The nanobody covers a patch of HspQ, a heat shock protein from Alphaproteobacteria, where short strands and their neighboring loops expose a mix of aromatic, aliphatic and polar side chains. All structures and binding effects described here are inferred by computation, not measured.

Target: MSGKSAKYTVGQLVHNTLLGYRGVVVDVDAHFRVGRAMNAPETRGGVSSCPWYHVLVDGSADLSYVSERNLEPDAEGGPIRHPDVDKYFERLNAGGYVPRRGQVN

Starting nanobody: QVQLQESGGGLVQAGGSLRLSCAASGNTRSVLFMGWYRQAPGKEREFVAGIISGETDYADSVKGRFTISRDNAKNTVYLQMNSLKPEDTAVYYCAAGLDPLRLAYWGQGTQVTVSS

Modelled complex:
Amino acid sequence: MSGKSAKYTVGQLVHNTLLGYRGVVVDVDAHFRVGRAMNAPETRGGVSSCPWYHVLVDGSADLSYVSERNLEPDAEGGPIRHPDVDKYFERLNAGGYVPRRGQVN
Amino acid sequence: QVQLQESGGGLVQAGGSLRLSCAASGNTRSVLFMGWYRQAPGKEREFVAGIISGETDYADSVKGRFTISRDNAKNTVYLQMNSLKPEDTAVYYCAAGLDPLRLAYWGQGTQVTVSS
């Protein structure tokens, strides 16, 4: 039984250790999957070594897709500068961003 | 900048095989994801297969018939296409970027034609 539970949740601040940026998680896939619509139910059929995350990249307009292996919790904190933050989240608190009602992974 | 060069397309009978190649050259630090997309006449471009960090995904229509692989030393991705069907007829494009949501580079395409 492999532990495939996602380490990070929607609204959590993360740091990409490969590319060196901060961001906030907006969606989580259990497996690597190209073209899955945001917030759509994940189809079963792929097998992957780890979860993959949709992340709003701080200081940009980019949405990234990143392996759990390349993420760690964000050590610095503070707001994410991204034009789409308000589309997903109501506010930032000590535990991360609070999803808008109906925003779940 | 990055240039992508496809090769290996052609005409083949149904049930046959082809192997496509796509070599990336230039400043390839941003070439983490590589993938194949195709566009048939009158249709939108669609995902076929992709690879990043050894992880692969396939369109449902090609699973079990097509295999993607990558030679990192050559920055080259391959698409082995077996059991080809007429509906696989399309222009096949190589694409690359940091991930499948951020494709920055596209090849010119290579025609694959599968006759019945």

Residues are numbered sequentially along each chain, not by an antibody scheme. At the outset, the binder's CDR2 lies against target F32, W52 and R69, while CDR3 runs along the target strand from L63 to Y65. Each mutant is built on and compared with the template, the best design so far.

L32Y+E55D has higher predicted affinity than the starting design and becomes the template. In CDR1, tyrosine rests against target L18 and L19, which leucine only grazes, so the larger ring may fill that hydrophobic spot better. In CDR2, the shorter D55 keeps the salt bridge to target R69 and the hydrogen bond to S48, trading one to S49 for one to W52. Binder T56 also gains a backbone hydrogen bond with target V47.

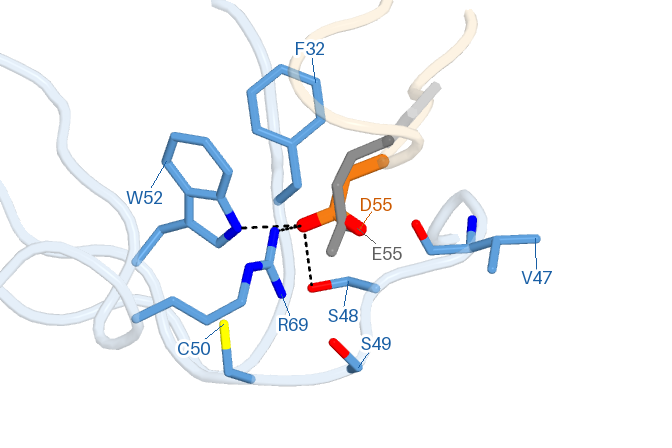
E55D beside target S48, S49, W52 and R69, with the old side chain gray, the new one orange and target residues blue. Throughout, dashed lines are the polar contacts of just the one model drawn; only those that persist from model to model count as bonds in the text.

D57F+Y58R+P100I is predicted to be strongly deleterious, and the mutant cannot be placed reliably on the target. In the template, D57 hydrogen-bonds to the backbone of target V34, which phenylalanine's side chain cannot do, and P100 nestles against target F32, V34 and Y65. Losing either could matter.

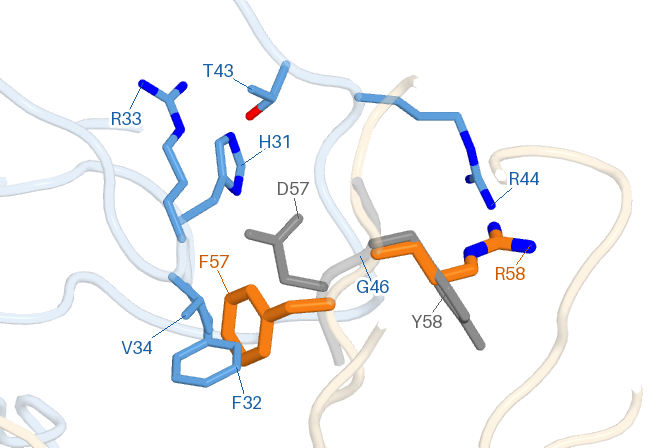
D57F+Y58R laid onto the template's pose, near target F32, R33, V34 and R44.

With V31I+F33Y+S53E, predicted affinity rises, and all three changes are kept. S53 in CDR2 hardly reaches target R69, whereas glutamate forms a salt bridge with it and hydrogen-bonds to target S67 and N70. This is the likeliest source of the gain, though it is not tested alone. Binder Y33 stays against target F32, and position 31 makes no lasting contact with either side chain.

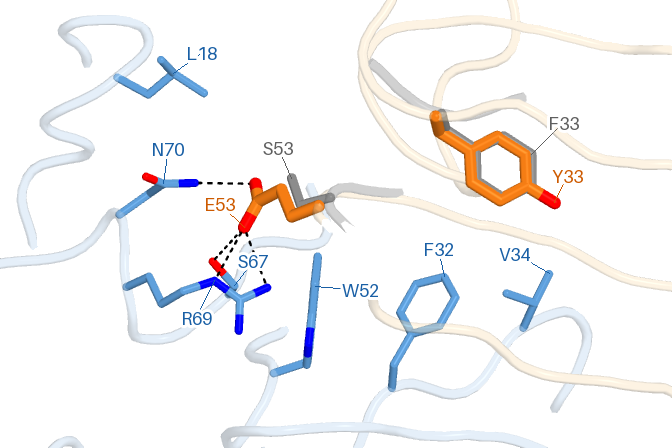
S53E+F33Y with target F32, V34, S67, R69 and N70.

I52M+R102N is predicted to be beneficial and is carried forward. Methionine touches the same target rings as isoleucine, F32 and W52, and its flexible chain may fit them more closely. In CDR3, N102 gives up arginine's salt bridge with target D62 for a hydrogen bond to the backbone of target L63, so that charge pair appears dispensable.

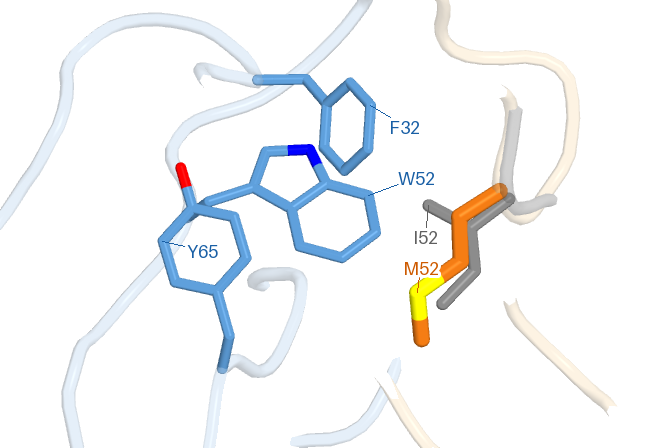
I52M beside target F32, W52 and Y65.

Predicted affinity is lower for Y32E+T56L+D99Q. Glutamate loses the tyrosine's contact with target L18 and L19, as might be expected of a charge beside two leucines. L56 keeps the backbone pairing with target V47 but lacks threonine's hydroxyl for a second hydrogen bond. Q99 still bonds to the backbone of target Y65 and adds L63, while binder N102 loses its bond there.

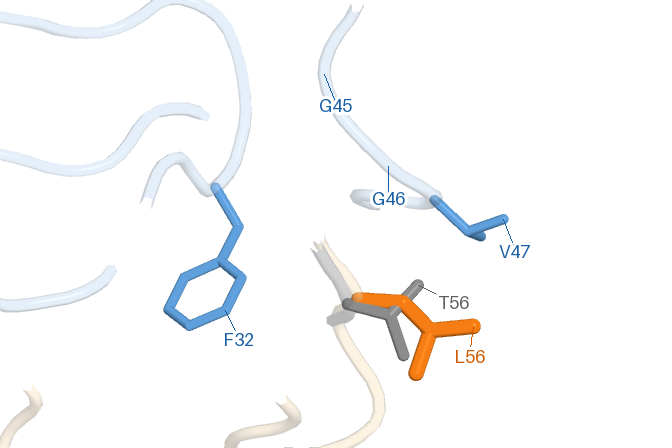
T56L beside target G45, G46 and V47.

Y33F+D99E lowers predicted affinity sharply. The longer glutamate leaves target S64 and Y65, abandoning a backbone hydrogen bond, and turns to target L19 and Y21. Binder M52 also loses target F32. Because F33 retains the tyrosine's contacts, the displaced CDR3 acid is the more plausible cause.

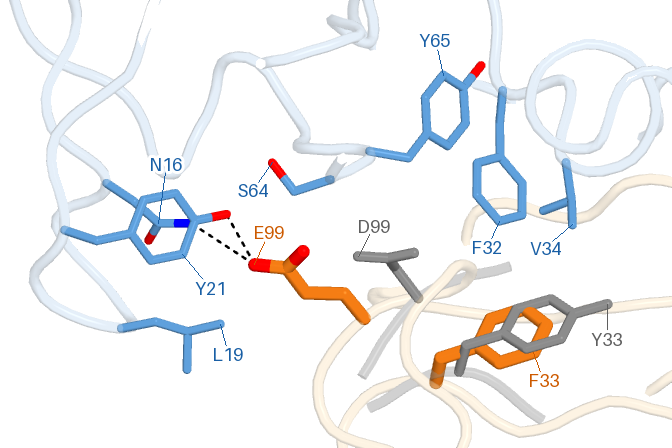
D99E+Y33F with target L19, Y21, F32, S64 and Y65.

Y58F+L101V is predicted to be neutral, and the template stays. Phenylalanine lies over target G45 and G46 as tyrosine does, suggesting that the hydroxyl adds little. The smaller V101 only brushes target L63 and Y65, and the contacts do not explain why this carries no evident cost.

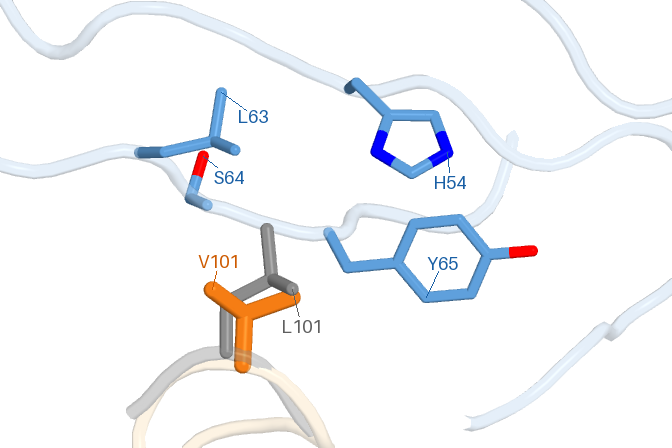
L101V beside target L63, S64 and Y65.

For D57V+Y58I, predicted affinity is much lower. Valine cannot make the aspartate's hydrogen bond to target V34, and I58 no longer covers target G45 and G46. The binder shifts, taking its Y33 and M52 off target F32. New hydrophobic contacts, including V57 with target W52, do not appear to compensate.

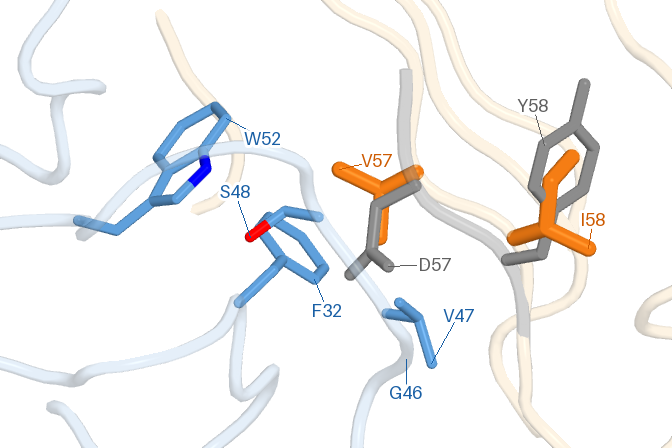
D57V+Y58I near target F32, G46, V47 and W52, with the old binder laid onto the new pose.

A large drop in predicted affinity follows Y32V+D57N+D99Q, and no dependable binding mode emerges. The changes remove the ring against target L18 and L19 and neutralize both aspartates that bond to target backbone. Amides can still accept hydrogen bonds, so charge or exact geometry may matter, but the effects cannot be separated.

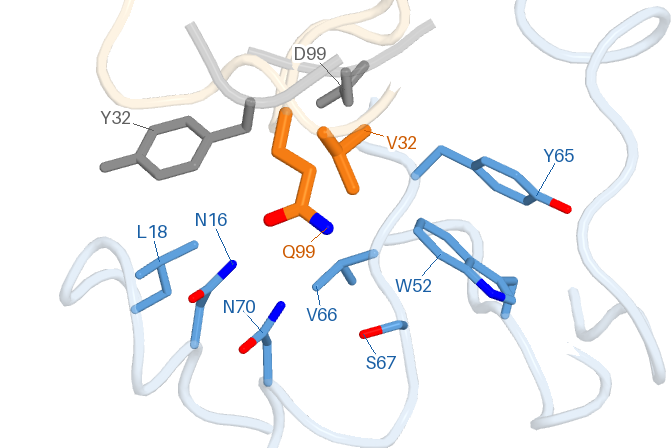
D99Q+Y32V with target L18, Y65, V66 and S67.

G50F+T56I+Y58F is predicted to be highly deleterious. In CDR2, G50 just reaches target F32, while phenylalanine presses against F32 and W52 in a shifted pose. I56 loses both hydrogen bonds to target V47, and binder M52 leaves F32. Since Y58F is tolerated in an earlier mutant, crowding at position 50 or loss of the threonine is more suspect.

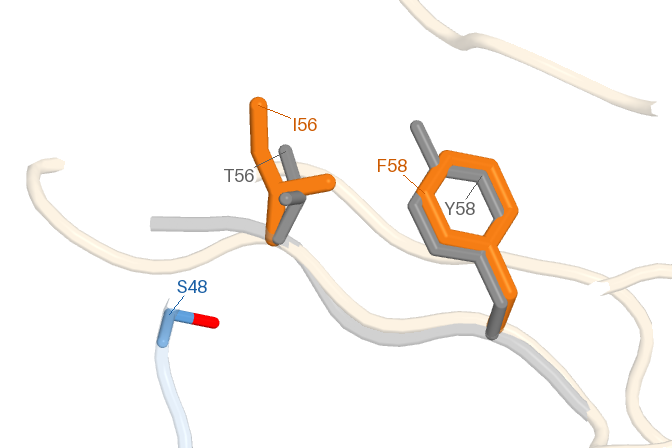
T56I+Y58F near target S48, with the old binder laid onto the new pose.

D99E+P100D+L101N has far lower predicted affinity, and its position on the target is uncertain. It lengthens the acid at 99 and puts polar groups where P100 and L101 meet target F32, V34, L63 and Y65. Burying such groups against a largely hydrophobic surface is probably costly.

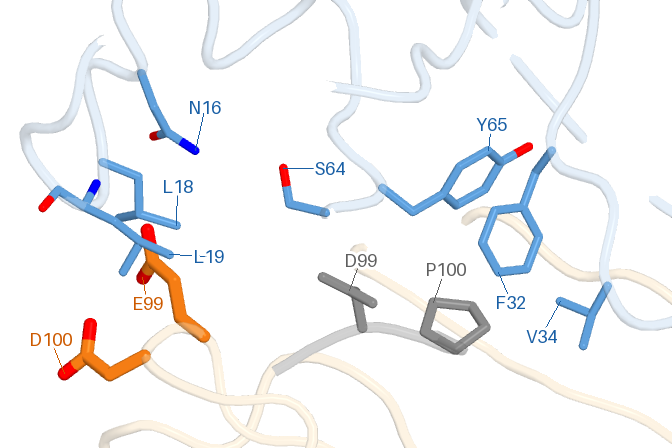
P100D+D99E laid onto the template's pose, near target F32, V34, S64 and Y65.

Predicted affinity also falls steeply with E53R+P100S. R53 still hydrogen-bonds to target N70, but loses S67 and W52 and replaces the salt bridge to target R69 with a like charge. S100 keeps only target V34, giving up the aromatic rings of F32 and Y65.

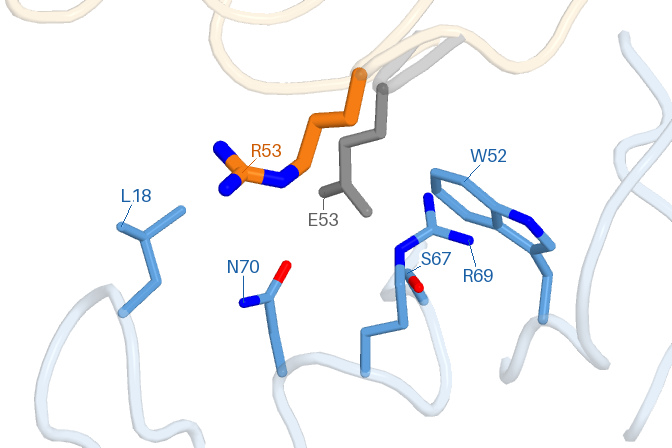
E53R beside target W52, S67, R69 and N70.

Y32N+E53V+D99V is predicted to be very deleterious and yields no trustworthy complex. Valine side chains can supply neither E53's salt bridge to target R69 nor D99's hydrogen bond to target Y65, and asparagine offers target L18 and L19 little nonpolar surface.

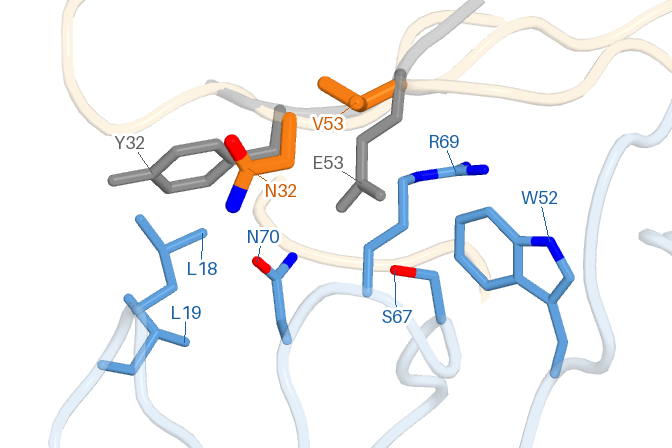
E53V+Y32N laid onto the template's pose, near target L18, L19, S67 and R69.

Y32N+D57E+P100A gives much lower predicted affinity. N32 loses target L18 and L19, and A100 loses target Y65. E57 preserves the aspartate's contacts, including the bond to target V34, so the lost packing is the more apparent explanation.

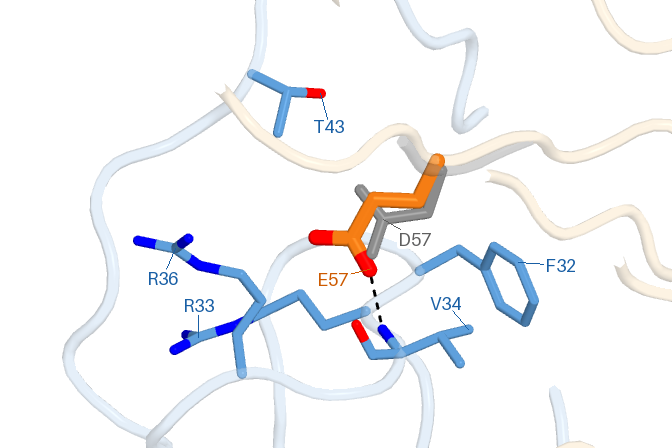
D57E beside target F32, R33 and V34.

The predicted effect of T56R+P100S+N102F is strongly deleterious, with no settled placement of the binder. Bulky residues replace T56 and N102, which hydrogen-bond to the backbone of target V47 and L63, and serine again replaces the proline against target Y65. Any of these could be responsible.

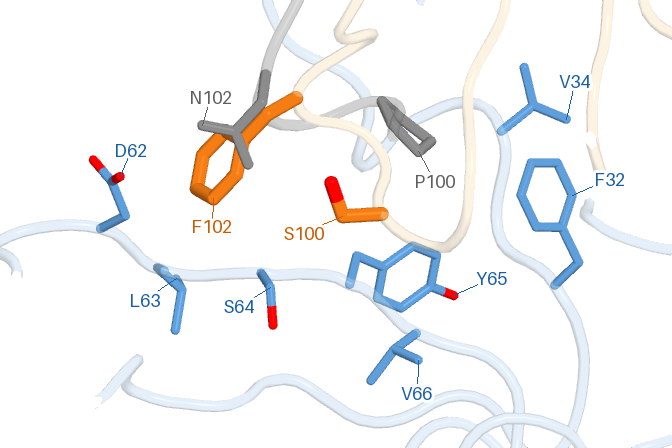
N102F+P100S with target F32, V34, L63 and Y65.

With T56S+D57L, predicted affinity is far lower. Serine retains a hydroxyl yet scarcely contacts target V47. Leucine loses the bond to target V34 and lies against target F32 and W52, while the pose shifts and binder M52 leaves both rings. The resemblance to the D57V mutant suggests that D57 helps hold CDR2 in register.

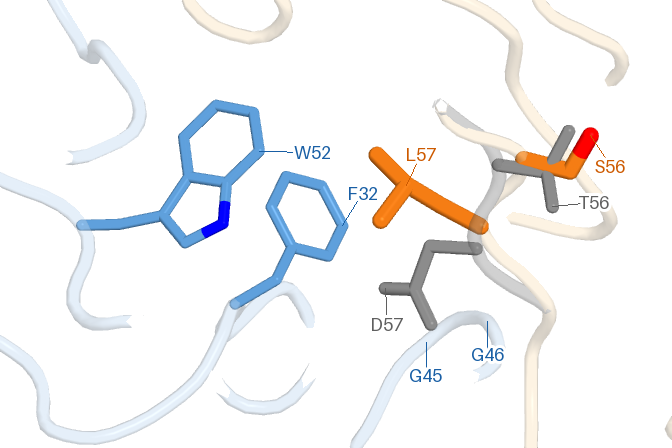
D57L+T56S near target F32, G46 and W52, with the old binder laid onto the new pose.

The best design overall is V31I+L32Y+F33Y+I52M+S53E+E55D+R102N, with a confidently modelled interface and much higher predicted affinity than the start.

Final nanobody: QVQLQESGGGLVQAGGSLRLSCAASGNTRSIYYMGWYRQAPGKEREFVAGIMEGDTDYADSVKGRFTISRDNAKNTVYLQMNSLKPEDTAVYYCAAGLDPLNLAYWGQGTQVTVSS

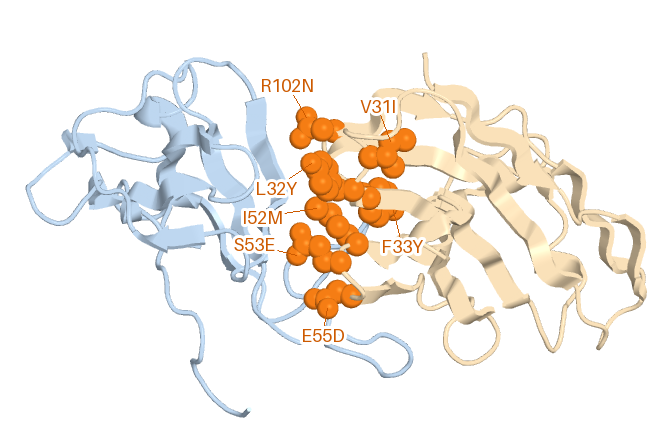
The final complex, with the target pale blue, the binder pale orange and side chains that differ from the start as orange spheres.

The predictions favor a binder that covers the target's hydrophobic residues and surrounds them with well-placed hydrogen bonds, although grouped changes leave individual contributions uncertain. Target F32, V34, W52 and Y65 are best met by an aromatic at binder position 33, methionine at 52 and proline at 100, and target L18 and L19 by tyrosine at 32. Acids at binder 53 and 55 complement target R69. Binder T56, D57, D99 and N102 suit the exposed backbone of target V47, V34, Y65 and L63, respectively. Phenylalanine at 58 and valine at 101 appear tolerated.

The predictions argue against replacing P100, shrinking or charging Y32, placing a positive charge opposite target R69, lengthening D99, or adding bulk at G50. Hydrophobic replacements for D57 are also disfavored, since every mutant carrying one shifts or loses its modelled pose.